# Interface changes in a minibinder designed against a DksA/TraR zinc finger protein

The target was a zinc finger DksA/TraR C4-type domain-containing protein from Chloroflexota.

Target sequence: MCDPVKKKLQDELQSALKELEQLDSRLQQKADYGPGKGDPAIYEWELTLALRQQAQAKVETTRQALQRLEEGRYGICERCSEAINPERLEALPLTTLCIKCARSQRR

Starting minibinder: SKKKRKIAELLKAIKEALQKQFIKEIARRLRRAADDAEGDDPEAAAARRKHLSKRIVKQVQKKQQDKFDEAEEKLDALLEDDD

Predicted structure:
């Protein structure tokens, strides 16, 4: 029987990997914007790099969640080892912190 | 429960809206910066725009992260208050 949490995380991972691949493709396309050429490519390049960084972080976080699930640690706070509130975990499936630790870290 | 489902749906909508705002704000600020740099030596202007672009992206990323943190805190406070 397929684990619904595992399938949800696997689907999210595939979506993030597809986005990362598309952004890498945009970065590899050559525009001959050497020194002295048009400036819009420089700005679009930096935006694409920022989006790629976000996509890569999502891939890494989702892979970590899948690893925690496989190791039986999904839904257990990585800081205090308490169970993560199920409603928090439903809203934030990639979280590794319980309410107490998450609030402490944000302060 | 119905409250749990409502909270999850709200947070998801907030995250999607913040991502759209992130893209729009970066694009807007980068275009404004390009207008201000016109008229300089092309190579010096390109280097300055690259540095400025990185700074703009970093500033908007921090603003986005602060808003995500705020939304997450509201969720957590609500969940603790249900005891």
């Amino acid at each position: 029987m397929c684990d619904p949490v595992k399938k949800k995380l696997q689907d999210e991972l595939q979506s993030a990997l597809k986005e990362l691949e598309q952004l890498d493709s945009r970065l590899q396309q050559k525009a001959d914007y050497g020194p002295g050429k048009g400036d819009p490519a420089i700005y679009e390049w930096e935006l694409t790099l920022a989006l790629r960084q976000q996509a890569q972080a999502k891939v890494e976080t989702t892979r970590q969640a899948l690893q925690r699930l496989e190791e039986g640690r999904y839904g257990i706070c990585e800081r205090c080892s308490e169970a993560i509130n199920p409603e928090r975990l439903e809203a934030l499936p990639l979280t590794t912190l319980c309410i107490k630790c998450a609030r402490s870290q944000r302060r | 429960s119905k409250k749990k489902r409502k909270i999850a749906e709200l947070l998801k909508a907030i995250k999607e809206a913040l991502q759209k705002q992130f893209i729009k704000e970066i694009a807007r600020r980068l275009r404004r910066a390009a207008d201000d740099a016109e008229g300089d030596d092309p190579e010096a202007a390109a280097a300055r725009r690259k540095h400025l672009s990185k700074r703009i992206v970093k500033q908007v990323q921090k603003k986005q992260q602060d808003k995500f943190d705020e939304a997450e805190e509201k969720l957590d406070a609500l969940l603790e208050d249900d005891d």

All structures and binding outcomes described here were predicted by computation, and none was measured experimentally.

## The arginine cluster and the helical face

The first variant combined A33L and E72L and was predicted to bind far more weakly than the starting design. In the binder's second helix, E72 had formed salt bridges with target R88 and R106. Leucine still lay against target L92 and R106 but could pair with neither arginine, and binder E73 also lost its bridge to R106. These losses probably outweighed the closer contact between L33, in the binder's loop, and target Y43.

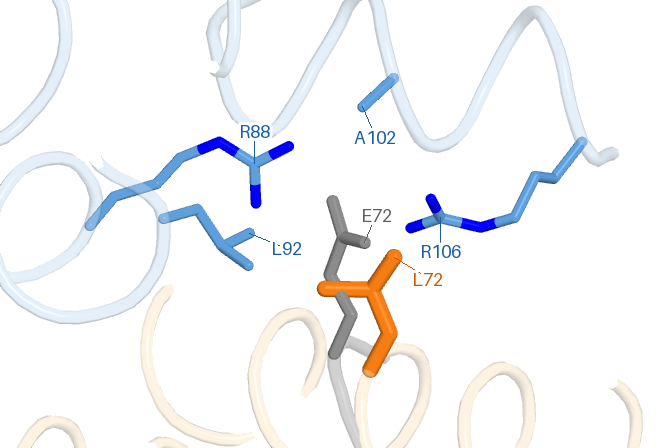
E72L, with the old side chain in gray, the new one in orange, and target R88, L92, A102 and R106 in blue. The close-ups each come from a single predicted structure, whose polar contacts are dashed; only those that persist from model to model count as bonds in the text.

Predicted binding was reduced by F22W, A46K and L75V together. Tryptophan in the binder's first helix met target Q54 as phenylalanine had, while K46 in the second helix found no lasting partner. Shortening binder L75 to valine removed its packing against target L92, a plausible cost given the hydrophobic surface involved. The salt bridge from binder E72 to target R106 also disappeared.

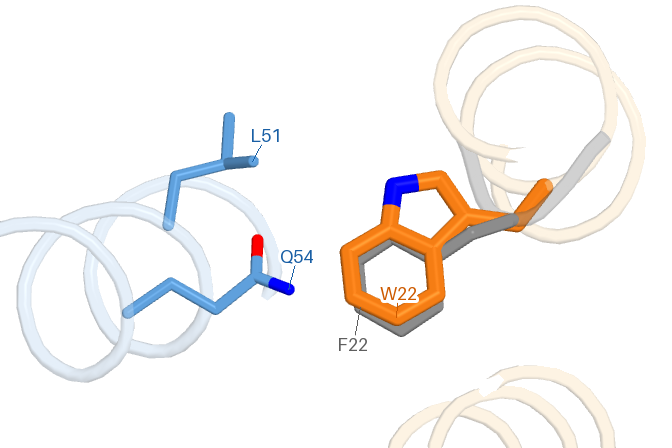
F22W beside target L51 and Q54.

A variant carrying I23F, A33L and A77H was disfavored by the calculation. Phenylalanine preserved the contact of binder position 23 with target L51, whereas L33 and H77 gave up the marginal contacts of the original alanines. Binder Q19, one turn from position 23, lost its hydrogen bond to target Q54, perhaps because the larger ring altered the local fit. The starting design remained the current lead.

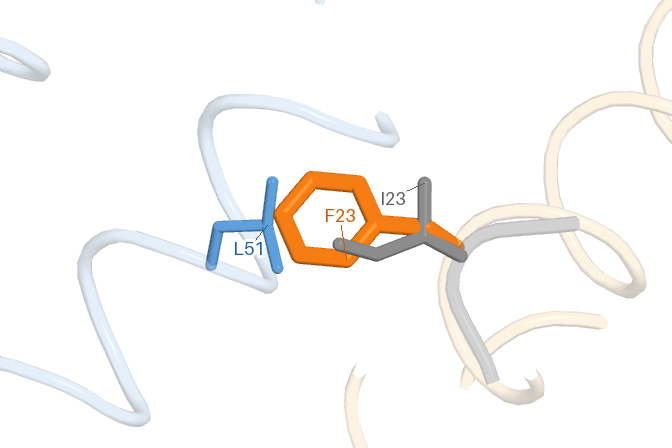
I23F beside target L51.

The changes A27R, L30F and V57I were together predicted to boost binding. Binder A27 had made no sustained contact, but arginine reached target E44 to form a salt bridge and also lay against L47, suiting a side chain with a charged tip and a hydrocarbon stem. Binder F30 retained leucine's contact with target Y43. On the second helix, I57 packed against target E46 and A50, which the smaller valine had only grazed.

Elsewhere, binder K50 gained contact with target I42, although binder F22 loosened from Q54 and binder R49 lost its hydrogen bond to Y43. Fuller coverage of this target helix was a likely source of the gain, but no single change could be credited. All three were carried forward in the current lead.

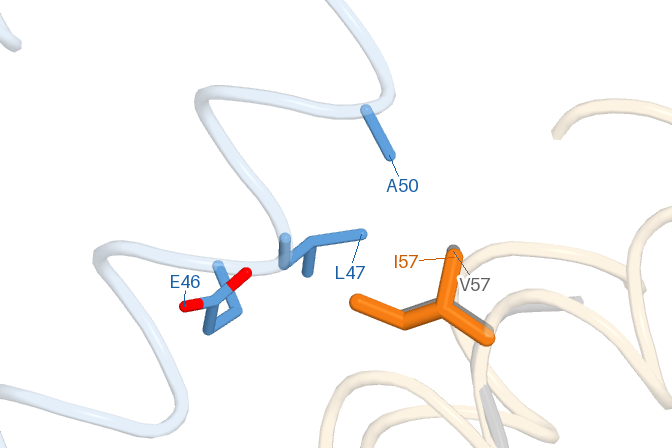
V57I with target E46, L47 and A50.

## The interface rim and the surface around target I99

Adding K4R and A77K left predicted binding essentially unchanged. Near the binder's N terminus, arginine rested against target E87 just as lysine had. At binder position 77, lysine skimmed target R103 much like alanine. Neither change added an interaction, and neither was retained.

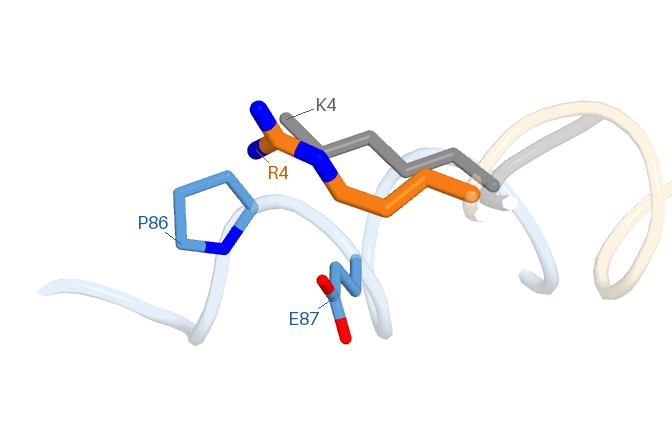
K4R near target P86 and E87.

With K54R and E80W, the binder was predicted to bind more weakly than the current lead. Binder R54 added a salt bridge to its existing contact with target E46, and another appeared between binder R5 and target E90. Tryptophan at binder position 80 lay against target I99 and K100 but sacrificed glutamate's bridge to R103. That pairing may have been worth more than those gained elsewhere.

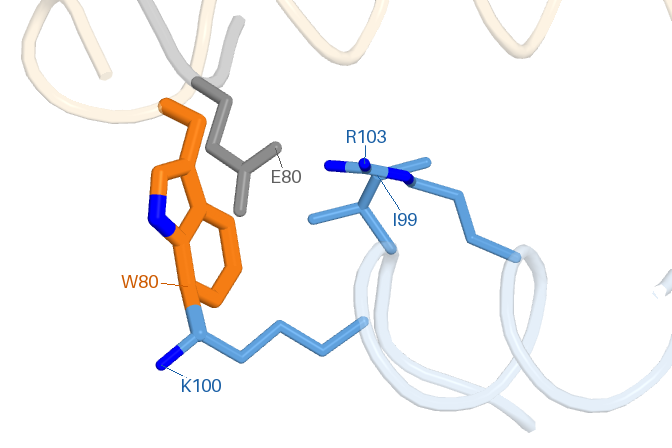
E80W with target I99, K100 and R103.

The calculation strongly disfavored the combination of I26W, A33L and D76W. Binder D76 had bridged target R88 and R106; tryptophan instead packed against E87, R88 and I99 without supplying a negative charge. Binder W26 extended beyond target L47 to Y43 and E46, while position 33 lost its contact with Y43. The binder also shifted on the target, suggesting that the original arrangement could not accommodate the added bulk or depended on the aspartate.

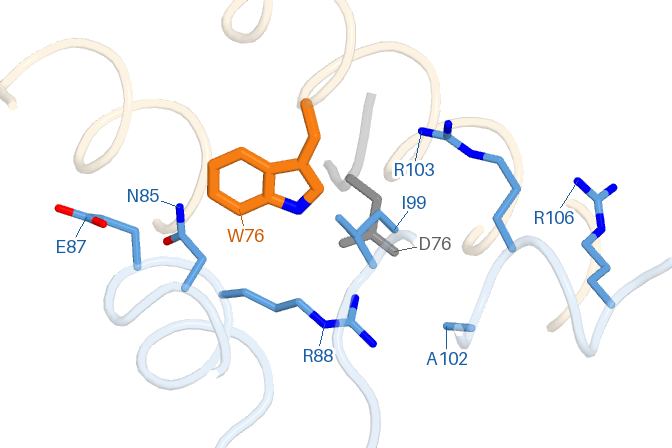
D76W among target residues including E87, R88, I99, R103 and R106.

Predicted binding stayed about the same with A46D, R49K and A77S. Lysine reproduced the contacts that binder R49 made in the current lead, including a salt bridge to target D39 and packing against I42 and Y43, so either long, basic side chain seemed adequate. Binder D46 engaged target I42 more fully than alanine had, but binder K50 lost contact there, and S77 stayed peripheral. The current lead was kept.

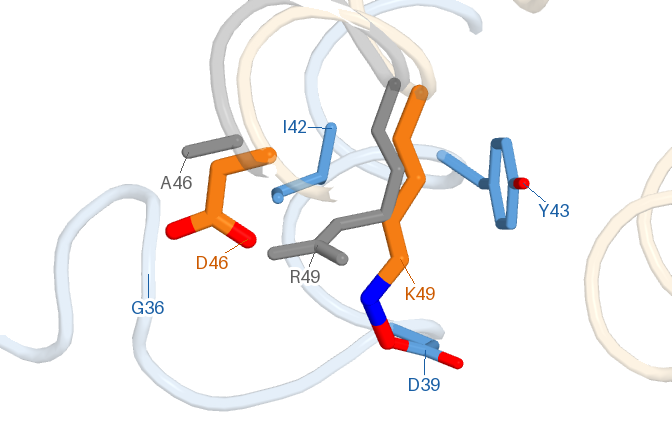
R49K and A46D with target G36, D39, I42 and Y43.

Introducing Q19R, E72Q and L79V was predicted to diminish binding. The binder adopted a different placement, in which R19 had no stable partner to replace glutamine's hydrogen bond to target Q54. Neutral Q72 hydrogen-bonded to target R88 but lacked the former salt bridge to R106. Binder V79 no longer reached target E87, R88 or I99. Weakening three separate attachment points could account for the rearrangement.

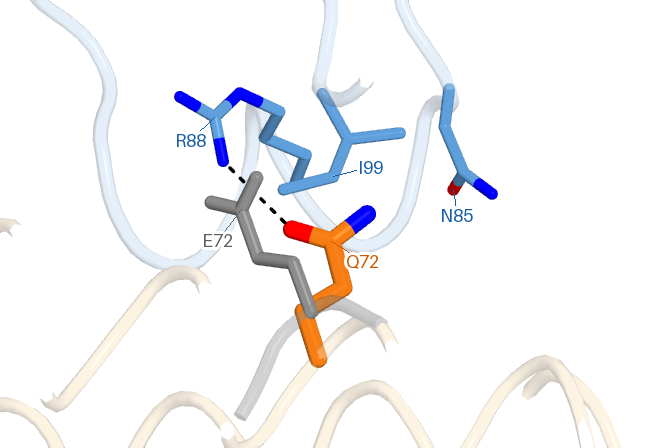
E72Q with target N85, R88 and I99, with the previous binder superimposed on the new placement.

## The surface around target E46 and L51

Predicted binding was sharply reduced when I57S was paired with L79M. Binder I57 had packed against target E46 and A50, whereas the small, polar serine scarcely reached A50. Nearby, binder K50 and K54 lost their contacts with target I42 and E46. At position 79, methionine maintained contact with target E87 and R88 but not I99. Both changes removed nonpolar packing, and either or both could have caused the decline.

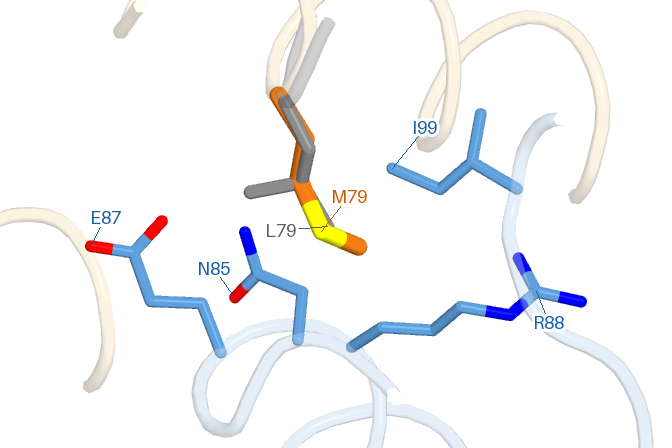
L79M with target N85, E87, R88 and I99.

The variant containing S53R and D69Q was disfavored by the calculation. Arginine kept serine's contacts with target Y43 and E46 and added a salt bridge to E46, yet binder A33, K50 and K54 all lost packing on the same helix. Binder Q69 also drew away from target R106, against which aspartate had rested. Crowding at position 53 or loss of negative charge near R106 may have outweighed the new bridge.

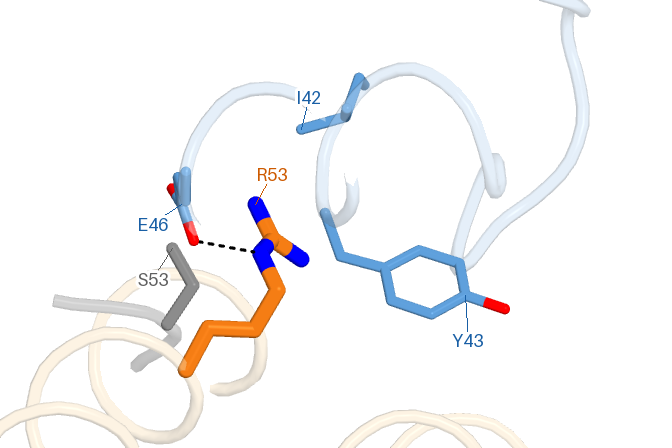
S53R with target I42, Y43 and E46.

Three changes to leucine, F22L, I23L and A34L, gave a binder predicted to bind more weakly. Binder positions 22 and 34 had little contact before and gained none. L23 reached target L47 as well as L51, but binder R27 lost its own packing on L47, and the hydrogen bond from binder Q19 to target Q54 disappeared. That bond had also been lost in the I23F variant, suggesting that isoleucine better preserved the local geometry.

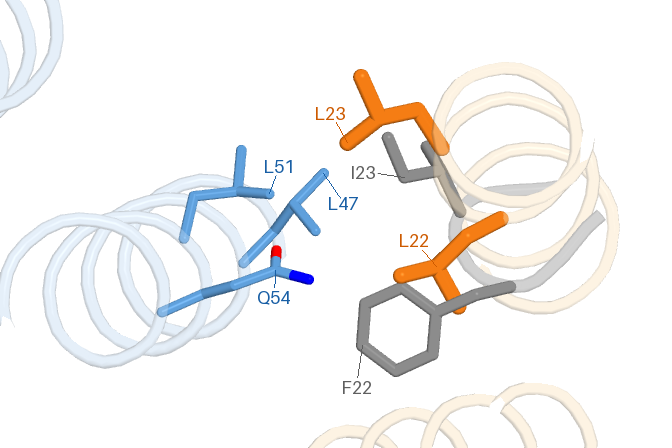
I23L and F22L with target L47, L51 and Q54.

## Charged contacts around target E87, R88 and D39

Together, K4R, K54N and A77S made no appreciable difference to predicted binding. Binder R4 now added a salt bridge to its contact with target E87, and S77 hydrogen-bonded to target R103, which alanine had only brushed. Binder N54 largely relinquished lysine's contact with target E46. These effects may have cancelled or simply been small, and the changes were not kept.

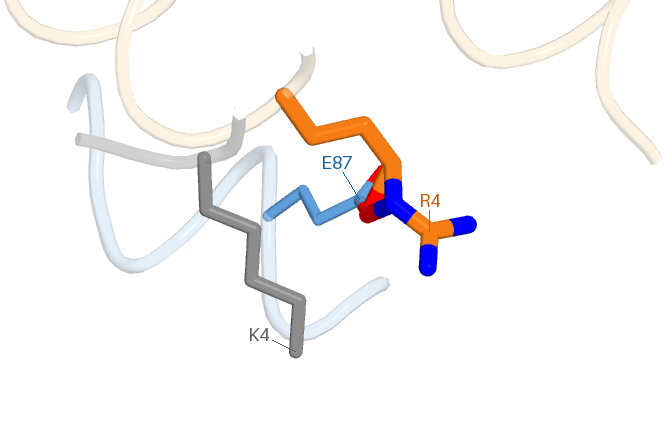
K4R beside target E87.

The pair I26L and D76N was predicted to diminish binding. Leucine preserved the contact with target L47. Asparagine, similar in size to aspartate but uncharged, exchanged the salt bridges to target R88 and R106 for a hydrogen bond to R88. Binder E72 gained a bridge to R88, apparently without compensating. As in the D76W variant, the result suggested a need for negative charge at position 76, although both variants also altered position 26.

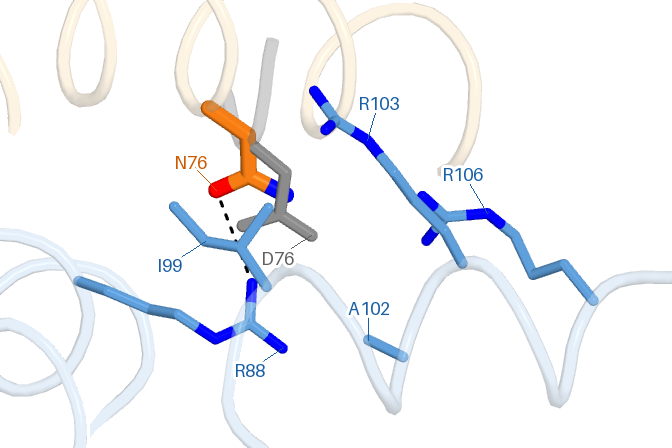
D76N with target R88, I99, A102, R103 and R106.

With A8V and R49K, predicted binding was effectively unchanged, and the current lead stood. Valine at binder position 8 touched target E90 and A91 as alanine had, gaining no partner from its extra bulk. Lysine again matched arginine's contacts with target D39, I42 and Y43, supporting the view that position 49 tolerated either residue.

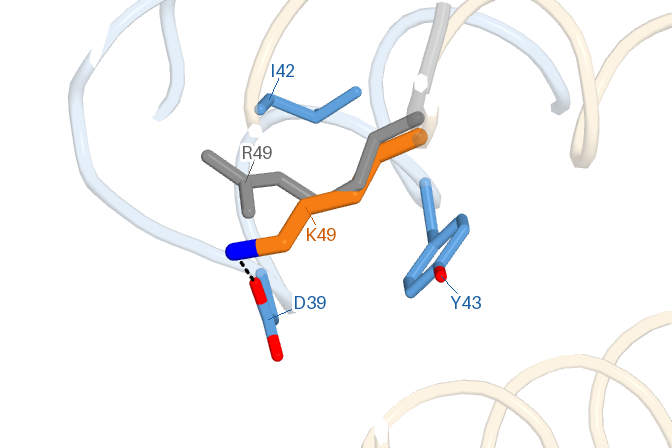
R49K with target D39, I42 and Y43.

## Packing against target Y43, A91 and I99

The calculation neither favored nor disfavored Q19R, F30L and L79I as a set. Binder R19 traded the hydrogen bond to target Q54 for a salt bridge to target E19, and L30 kept the contact with target Y43. Unlike the earlier valine, binder I79 maintained packing against target E87, R88 and I99, and also reached N85. An aromatic ring at position 30 thus seemed dispensable in this setting. None of the changes was adopted.

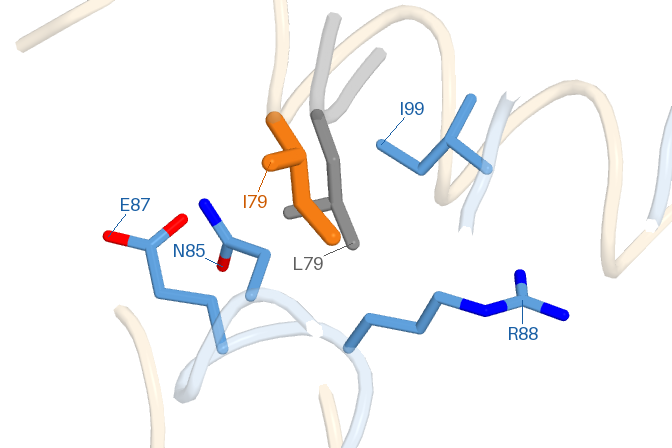
L79I with target N85, E87, R88 and I99.

Predicted binding was improved by L11M and S53A, and both were retained. Binder M11 kept leucine's contact with target A91 but not L92, while A53 met target Y43 and E46 as serine had. Alanine favors helices and avoids burying a hydroxyl group, which might have helped. Binder K4 and E72 gained packing against target E90 and R106, respectively, and binder E73 lost packing against R103. The contacts alone did not clearly explain the gain.

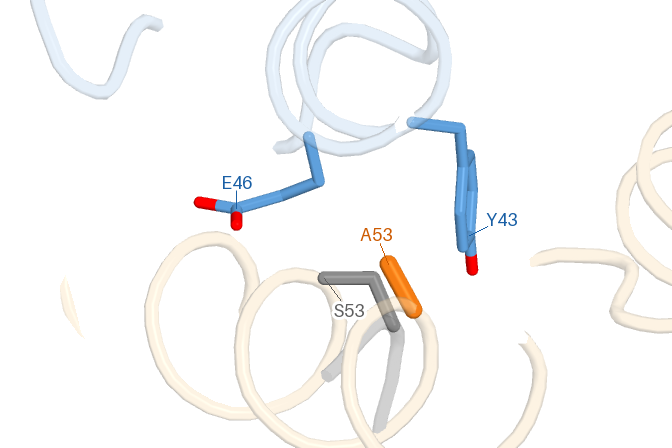
S53A with target Y43 and E46.

## The interface as a whole

The best design carried L11M, A27R, L30F, S53A and V57I, and was predicted to bind far more tightly than the starting design, with a confidently modelled interface.

Final sequence: SKKKRKIAELMKAIKEALQKQFIKEIRRRFRRAADDAEGDDPEAAAARRKHLAKRIIKQVQKKQQDKFDEAEEKLDALLEDDD

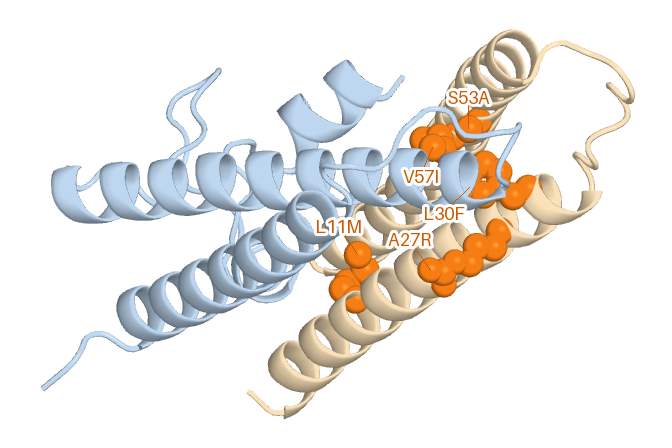
The final complex, with the target in pale blue, the binder in pale orange, and side chains that differ from the start as orange spheres.

The predictions favored a binder that engaged two chemically different regions, although each preference was inferred from changes made in combination. Along the target helix from I42 to Q54, they favored hydrophobic side chains of moderate size: binder I23 against L51, I26 against L47, phenylalanine or leucine at 30 against Y43, and I57 against E46 and A50. Small alanine suited binder position 53. Around this packing, binder R27 paired with target E44, binder Q19 and Q64 hydrogen-bonded to target Q54, and position 49 accepted arginine or lysine.

Opposite target R88, R103 and R106, the predictions favored an acidic binder face comprising D69, E72, E73, D76 and E80. It was supported by binder L75 against target L92 and by leucine or isoleucine at 79 against target I99. Every variant that removed one of these acids was disfavored, as were those that introduced tryptophan, placed arginine at 53, or shortened the side chain at 57, 75 or 79. Binder positions 4, 8 and 77 tolerated some changes without predicted benefit, and an extra salt bridge was no assurance of improvement when existing contacts were lost.